# Side-chain preferences at a minibinder interface with FAM72A

A tyrosine, presented on a loop next to a cysteine, is the most distinctive residue of this site on the protein FAM72A. The rest of the surface mixes aliphatic, polar and charged groups on loops and strands, and a 94-residue minibinder meets it with its first and third helices. All structures and outcomes described here are computed, and none has been checked by experiment.

Target sequence: MSTSNFKNKCVTQVNCIYCDSLLCTRGMKAVLLADTEIELFSTDMPPNRTVDFVAGCYSTESCKCKLRDIACLKCGNVVGYHVVAPCKPCLLSCNNGHFWMFNSEAVSTINRLDASGLNLLLWGDLPELEGSEDESPDSLSDEEYLR

Starting binder sequence: SEEEEEAIREAEKNIRIMERAIENARKKLKKIKNKPKLYKKVKKLIEKIEKILKEAKEIVASSPPEELEDELFDAEMKFYRLNRKIMKKALAAQ

In silico complex, binder last:
Amino acid sequence: MSTSNFKNKCVTQVNCIYCDSLLCTRGMKAVLLADTEIELFSTDMPPNRTVDFVAGCYSTESCKCKLRDIACLKCGNVVGYHVVAPCKPCLLSCNNGHFWMFNSEAVSTINRLDASGLNLLLWGDLPELEGSEDESPDSLSDEEYLR
Amino acid sequence: SEEEEEAIREAEKNIRIMERAIENARKKLKKIKNKPKLYKKVKKLIEKIEKILKEAKEIVASSPPEELEDELFDAEMKFYRLNRKIMKKALAAQ
Repeated sequence: MSTSNFKNKCVTQVNCIYCDSLLCTRGMKAVLLADTEIELFSTDMPPNRTVDFVAGCYSTESCKCKLRDIACLKCGNVVGYHVVAPCKPCLLSCNNGHFWMFNSEAVSTINRLDASGLNLLLWGDLPELEGSEDESPDSLSDEEYLR
Repeated sequence: SEEEEEAIREAEKNIRIMERAIENARKKLKKIKNKPKLYKKVKKLIEKIEKILKEAKEIVASSPPEELEDELFDAEMKFYRLNRKIMKKALAAQ
């Protein structure tokens, strides 16, 4: 499944609309596949220092994805959700591969600038994340040493 | 056991997040005093989630750790459903 069409999208900073705390620096504006009128900001980096899961898992009527809401750790308001287990149709569909979503109505955003400060930062300019938020040497270097 | 201690920590964390949500909701309530009908509706909803939080705290204090997730499930779902309603109403009035 290819998602390379998203390289020209701006990278956004995402803040909680209720308390203004920073939630994420790697946001991407997106629309929900099941309802393109629903706008979201997705990210590839788990925002585990700024949000946490609340309540139980659920599914929507439109798909069988296992979802769980996330709340801002500073103010306790729900700001989005995480796709805990994507259903097979959603996993196979053409999307950006992000599983962390912020509801556009619960956040405020600003487009980030690149290192020069003159141009917008684009997703194509970012290094890829290999599906892990843990960048500690233990997770990567220990495994390679043991091989 | 570590599973039991983690269940307690998760429940206590959820309680703290609920407390923060109520604190924020009360701050938003003060900002809509100029709209008396809305103020009254939002205040009643906040009182409902405060009652749910009190019940959740009693569950955490009294229930075995292995039962916490199940016993808190309905309370947590109701809490966040009502809190979304509160915040939607309060934000629309700004």

Each trial mutates the best design so far and is compared with it.

## Arg20Lys + Ala21Ile + Arg84Asn

The first trial makes Arg20Lys + Ala21Ile + Arg84Asn in the starting binder. On helix 1, Arg20 hydrogen-bonds to the backbone of target Leu73 and lies against Lys74 and Cys75, while Ala21 touches target Gly76 and shares a backbone hydrogen bond with Cys75. On helix 3, Arg84 forms a salt bridge with target Asp69.

The combination is predicted to destabilize the complex strongly, and no reliable binding mode emerges. Isoleucine may crowd a close backbone approach, but the three effects cannot be separated.

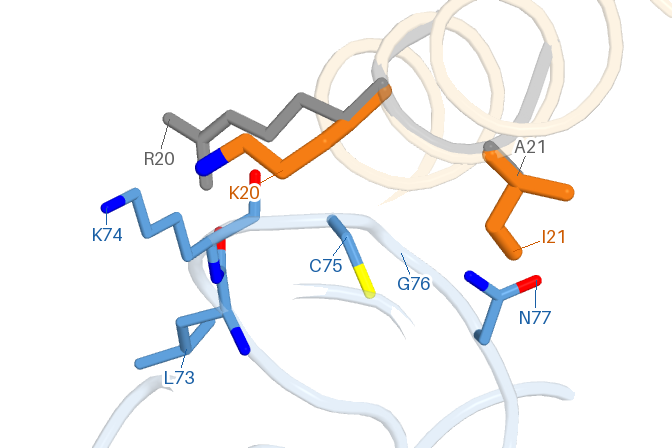
Arg20Lys and Ala21Ile are overlaid on the earlier pose, with old side chains gray, new ones orange and target residues Leu73 to Asn77 blue. These views use one predicted model apiece and draw its polar contacts as dashes; a bond that most other predictions lack is treated as absent in the text.

## Ile17Ser

Binder Ile17, on helix 1, rests against target Val54, Leu73 and Gly76. Replacing it with serine brings a large predicted destabilization and leaves the binder's placement uncertain. A small polar side chain probably cannot cover this hydrophobic patch.

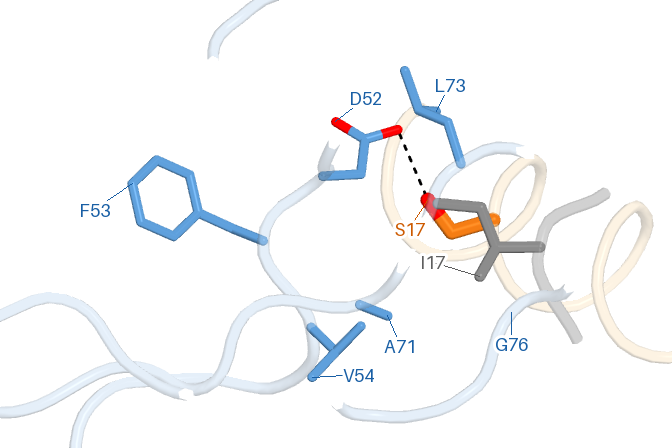
Ile17Ser is shown with target residues including Val54, Leu73 and Gly76.

## Lys13Met

Lys13Met replaces a helix 1 lysine that lies against target Asp52 and forms a salt bridge with it. This mutation is predicted to destabilize the complex severely, with no dependable pose. Methionine has similar reach but no charge, which suggests that the ion pair matters.

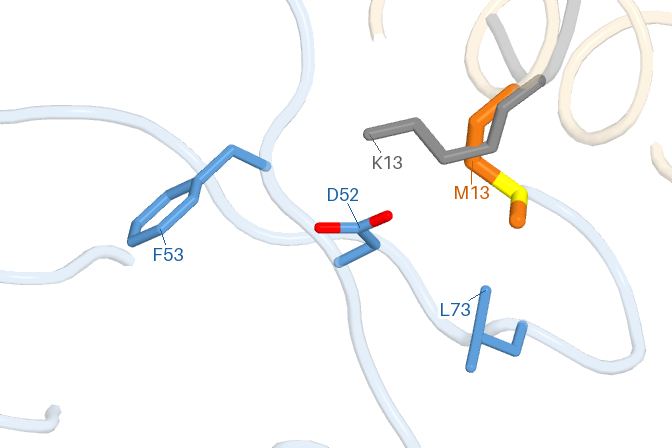
Lys13Met appears beside target Asp52, Phe53 and Leu73.

## Asn14Gln

Asn14, on binder helix 1, only grazes target Phe53. Lengthening it to glutamine is predicted to stabilize the complex, and the mutation is carried forward. Gln14 hydrogen-bonds to the backbone of Phe53, apparently because one extra methylene brings the amide within reach of the target strand.

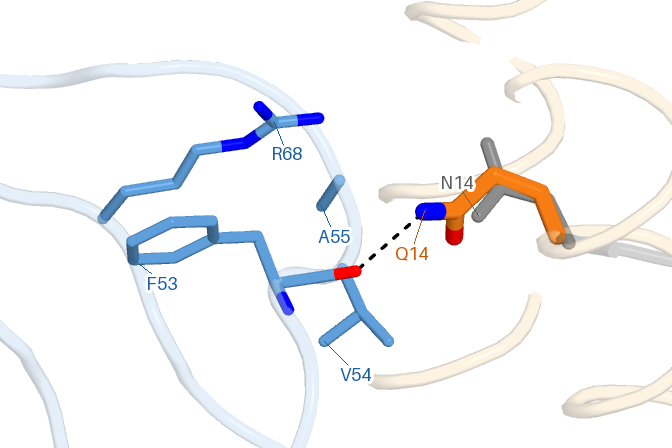
Asn14Gln is drawn with target Phe53, Val54, Ala55 and Arg68.

## Lys28Ile

Further along helix 1, Lys28 donates a hydrogen bond to the backbone of target Tyr18. Isoleucine here is predicted to destabilize the complex and is not kept. It makes no lasting target contact, and a branched nonpolar group may be a poor substitute for lysine's flexible, charged chain.

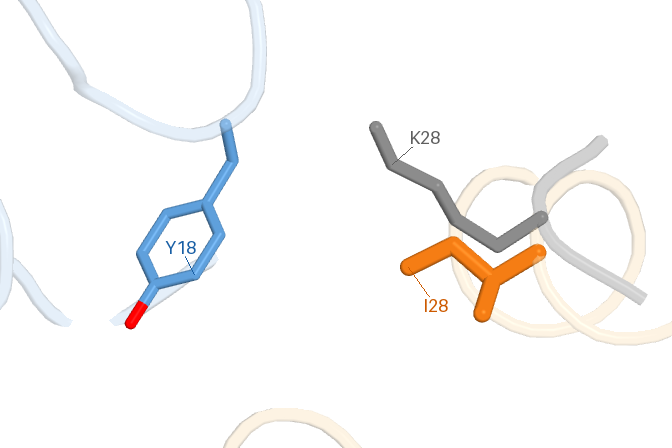
Lys28Ile is shown near target Tyr18.

## Asn24Asp

Asn24Asp alters a helix 1 residue that touches target Cys75 and hydrogen-bonds to Asn77. The predicted result is a strongly destabilized complex, in which the binder cannot be placed reliably. Since the shape hardly changes, the likely cause is a negative charge on a neutral patch, where shedding water would be costly.

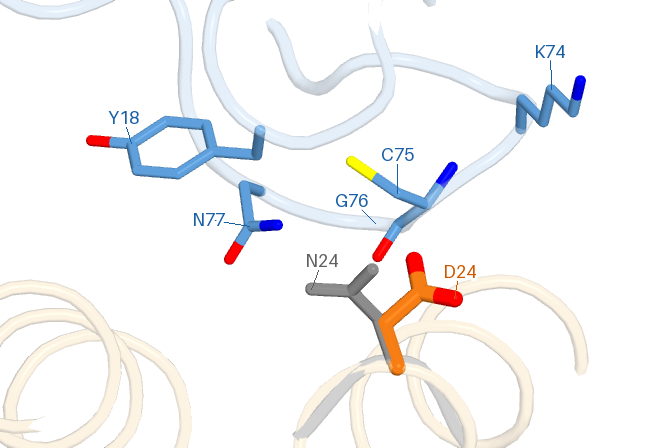
Asn24Asp is overlaid on the earlier pose, near target Tyr18, Cys75 and Asn77.

## Asn83Gln

Binder Asn83 hydrogen-bonds to target Asn77 from helix 3. Its extension to glutamine is predicted to destabilize the complex, so asparagine stays. Gln83 retains that bond, leans on Asn77 and also bonds to the backbone of target Gly76, but binder Met87 loses its contact with Asn77. The added hydrogen bond may not repay the disturbance to neighbouring packing.

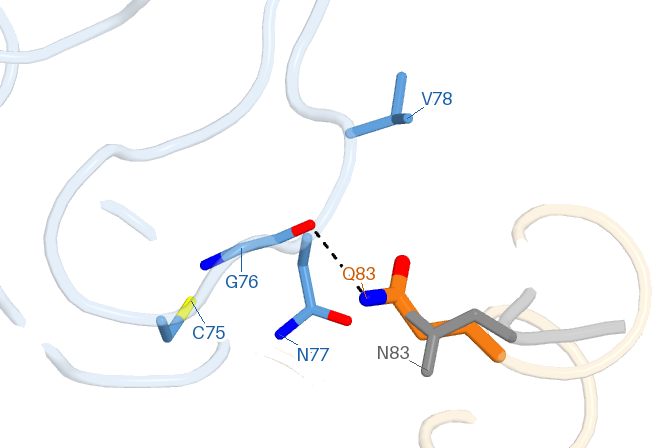
Asn83Gln appears with target Cys75, Gly76, Asn77 and Val78.

## Glu10Leu + Arg20Met + Asn24Arg

Glu10Leu + Arg20Met + Asn24Arg changes three helix 1 residues. Glu10 pairs with target Arg68, Arg20 engages target Leu73 to Cys75, and Asn24 contacts target Cys75 and Asn77.

Together the mutations are predicted to destabilize the complex greatly, and they yield no trustworthy pose. Leucine cannot form a salt bridge, methionine cannot replace arginine's hydrogen bond, and Arg24 brings charge to a neutral patch. Any of these could contribute.

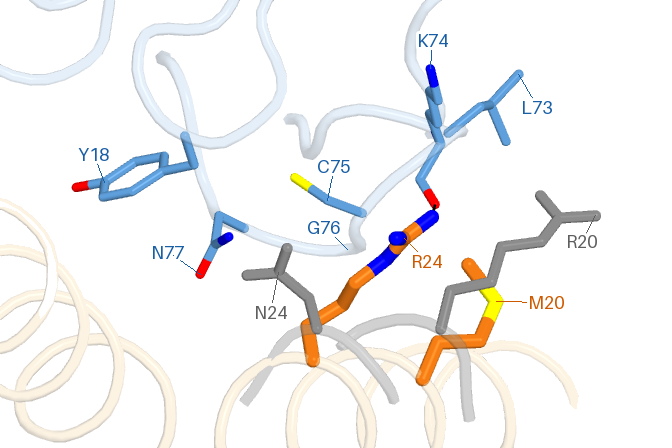
Arg20Met and Asn24Arg are shown with target Tyr18 and Leu73 to Asn77.

## Glu10Met + Glu76Asp + Tyr80Arg

Glu10Met + Glu76Asp + Tyr80Arg involves both contacting helices. Binder Glu10 pairs with target Arg68, while on helix 3 Glu76 touches target Ala55 and Tyr80 covers target Val54 and Val78.

A large destabilization is predicted. Met10 has no steady partner, Asp76 hydrogen-bonds to the backbone of target Ala55, and Arg80 keeps Val54 but trades Val78 for a bond to the backbone of target Gly76. The new bonds plausibly fail to offset the lost salt bridge and aromatic cover, although no mutation is isolated.

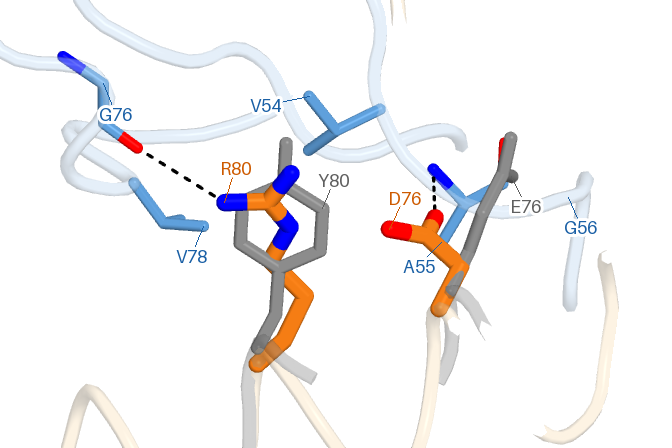
Tyr80Arg and Glu76Asp are drawn with target Val54, Ala55, Gly56, Gly76 and Val78.

## Ser1Gly + Asn24Phe + Asn34Lys

In Ser1Gly + Asn24Phe + Asn34Lys, two of the replaced residues lie in binder loops without persistent target contacts, whereas Asn24 meets target Cys75 and Asn77. The set is predicted to stabilize the complex, and all three mutations join Asn14Gln in the best design so far.

Phe24 lies against target Tyr18, Cys19 and Cys75, while Gly1 and Lys34 remain unengaged. Position 24 gives up its hydrogen bond, and binder Lys28 loses its bond to Tyr18. Broader nonpolar packing by the ring is a reasonable explanation, but the loop mutations may also contribute.

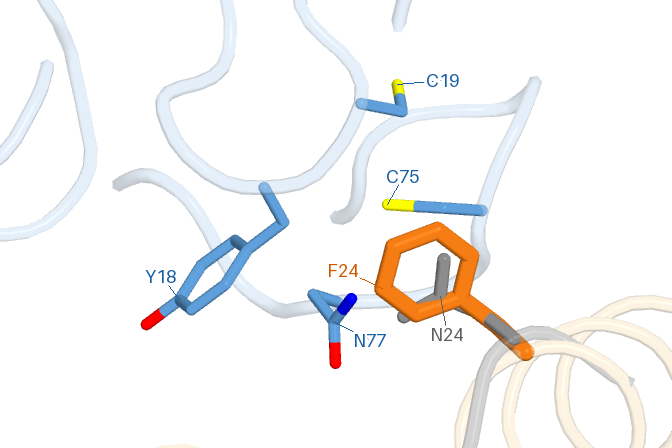
Asn24Phe is shown among target Tyr18, Cys19, Cys75 and Asn77.

## Lys28Leu

Binder Lys28 now only brushes target Tyr18. Changing it to leucine is predicted to destabilize the complex strongly, and Leu28 holds no steady target contact. The contacts do not explain so large an effect, though both aliphatic replacements at this position fare worse than lysine.

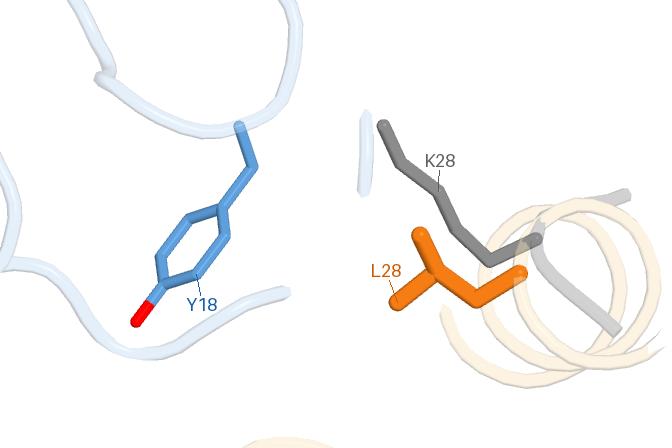
Lys28Leu appears near target Tyr18.

## Glu76Ala

Glu76Ala shortens the helix 3 residue that rests on target Ala55. The mutation is predicted to stabilize the complex and is carried forward. Ala76 preserves the contact, so the gain may come from removing a carboxylate beside a nonpolar surface.

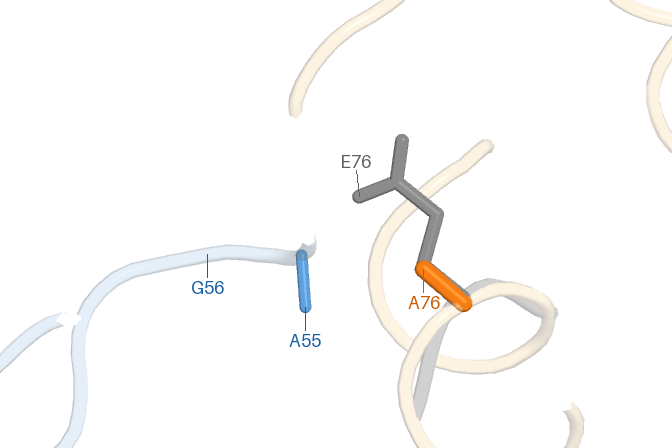
Glu76Ala is drawn with target Ala55 and Gly56.

## Ile8Lys

Ile8Lys alters a helix 1 position with no sustained target contact. Predicted stability is essentially unchanged, and isoleucine stays. Lys8 is likewise unengaged, and a new contact between binder Phe73 and target Ala55 brings no evident benefit.

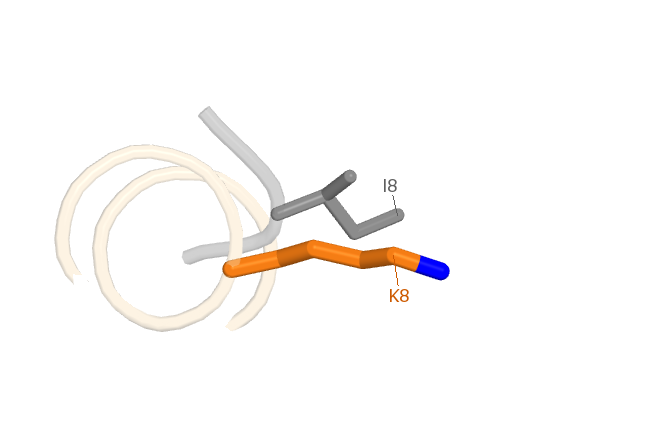
Ile8Lys is shown with no target residue close enough to draw.

## Glu10Lys

Glu10Lys reverses the charge of the helix 1 residue paired with target Arg68. The complex is predicted to be heavily destabilized. Lys10 finds no steady partner, and although binder Glu69 now pairs with Arg68, this apparently does not compensate. A preference for an acid at position 10 would also fit the combinations containing Leu10 and Met10.

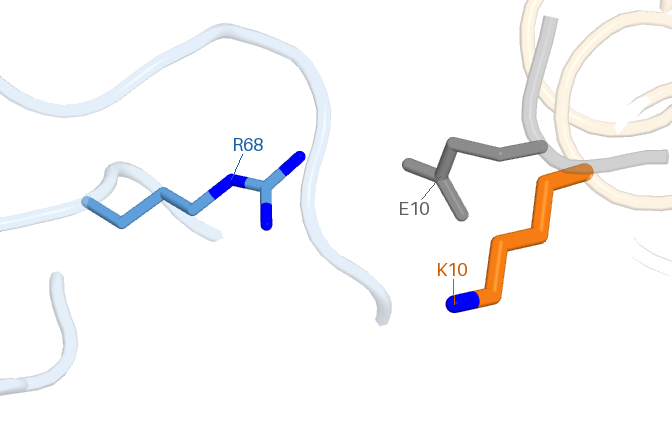
Glu10Lys appears with target Arg68.

## Pro64Asn

Pro64 sits in a binder loop and has no regular contact with the target. Substituting asparagine leaves predicted stability about the same, so proline is retained. Asn64 does not engage the target either, which probably accounts for the tolerance.

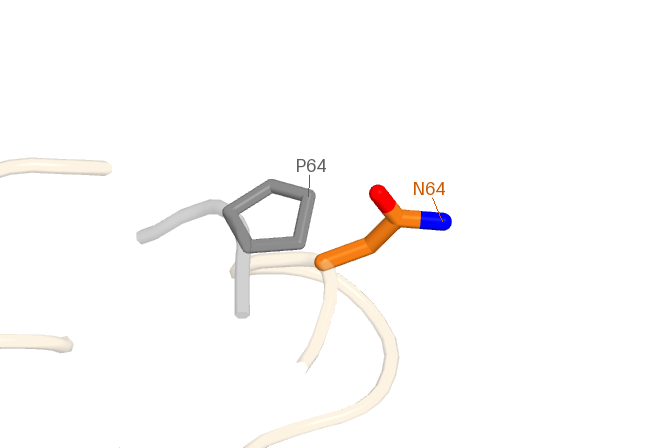
Pro64Asn is shown without target residues, none being near enough to draw.

## Ala76Leu

Ala76Leu enlarges the helix 3 side chain touching target Ala55. It is predicted neither to stabilize nor to destabilize the complex appreciably, and alanine remains. Leu76 makes the same contact, suggesting that nonpolar character matters more here than small size.

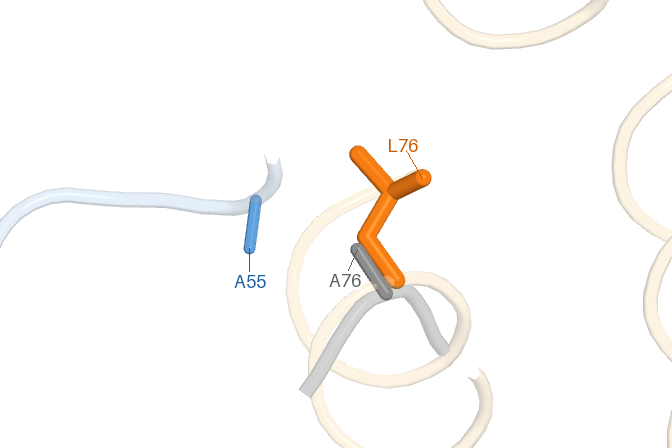
Ala76Leu is drawn beside target Ala55.

## Ala21Gly + Phe24Val + Arg84Gln

Ala21Gly + Phe24Val + Arg84Gln shrinks three binder side chains. Ala21 rests on target Gly76, Phe24 spans target Tyr18, Cys19 and Cys75, and Arg84 by now has no steady target partner.

These mutations are predicted to destabilize the complex sharply. Gly21 merely skims target Cys75 and Gly76, Val24 retains only Cys75, and Gln84 grazes Tyr18, while binder Leu91 gains a contact with the target's Ile17. Thinner packing and glycine's poor helix propensity are plausible causes, though their shares are unresolved.

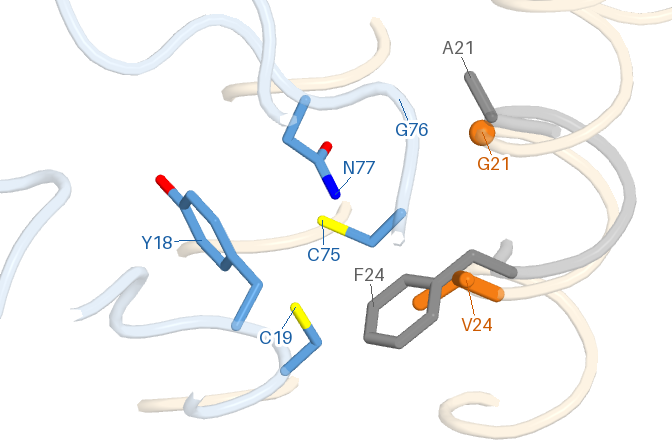
Phe24Val and Ala21Gly are shown with target Tyr18, Cys19 and Cys75 to Asn77.

## Ser1Gly + Asn14Gln + Asn24Phe + Asn34Lys + Glu76Ala

The best design overall carries these five mutations. Its interface is modelled with confidence, and its complex is predicted to be far more stable than that of the starting binder.

Final binder sequence: GEEEEEAIREAEKQIRIMERAIEFARKKLKKIKKKPKLYKKVKKLIEKIEKILKEAKEIVASSPPEELEDELFDAAMKFYRLNRKIMKKALAAQ

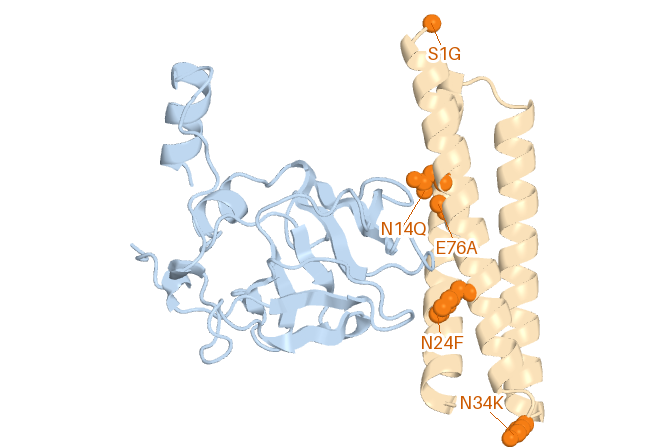
The whole final complex is shown with the target pale blue, the binder pale orange and side chains that differ from the start as orange spheres.

## What FAM72A wants from a binder

On binder helix 1, the predictions favor an acid at position 10 opposite target Arg68, a base at 13 opposite target Asp52, and an amide at 14 long enough to reach the backbone of target Phe53 and Ala55. Position 17 calls for a hydrophobic side chain against target Val54 and Leu73. Arg20 at the target's Leu73 backbone, Ala21 against its Gly76 and an aromatic residue at 24 over its Tyr18, Cys19 and Cys75 also appear favorable, on the evidence of combined mutations.

On helix 3, they favor a nonpolar residue at 76 against target Ala55, asparagine at 83 for target Asn77 and, less certainly, tyrosine at 80 over target Val54 and Val78. Binder Phe73, Met87 and Leu91 complete the modelled interface but are untested.

The predictions argue against breaking either helix 1 charge pair, placing a small polar residue at 17, introducing charge at 24, making Lys28 aliphatic or lengthening Asn83. New hydrogen bonds appear most useful when they leave the surrounding packing intact.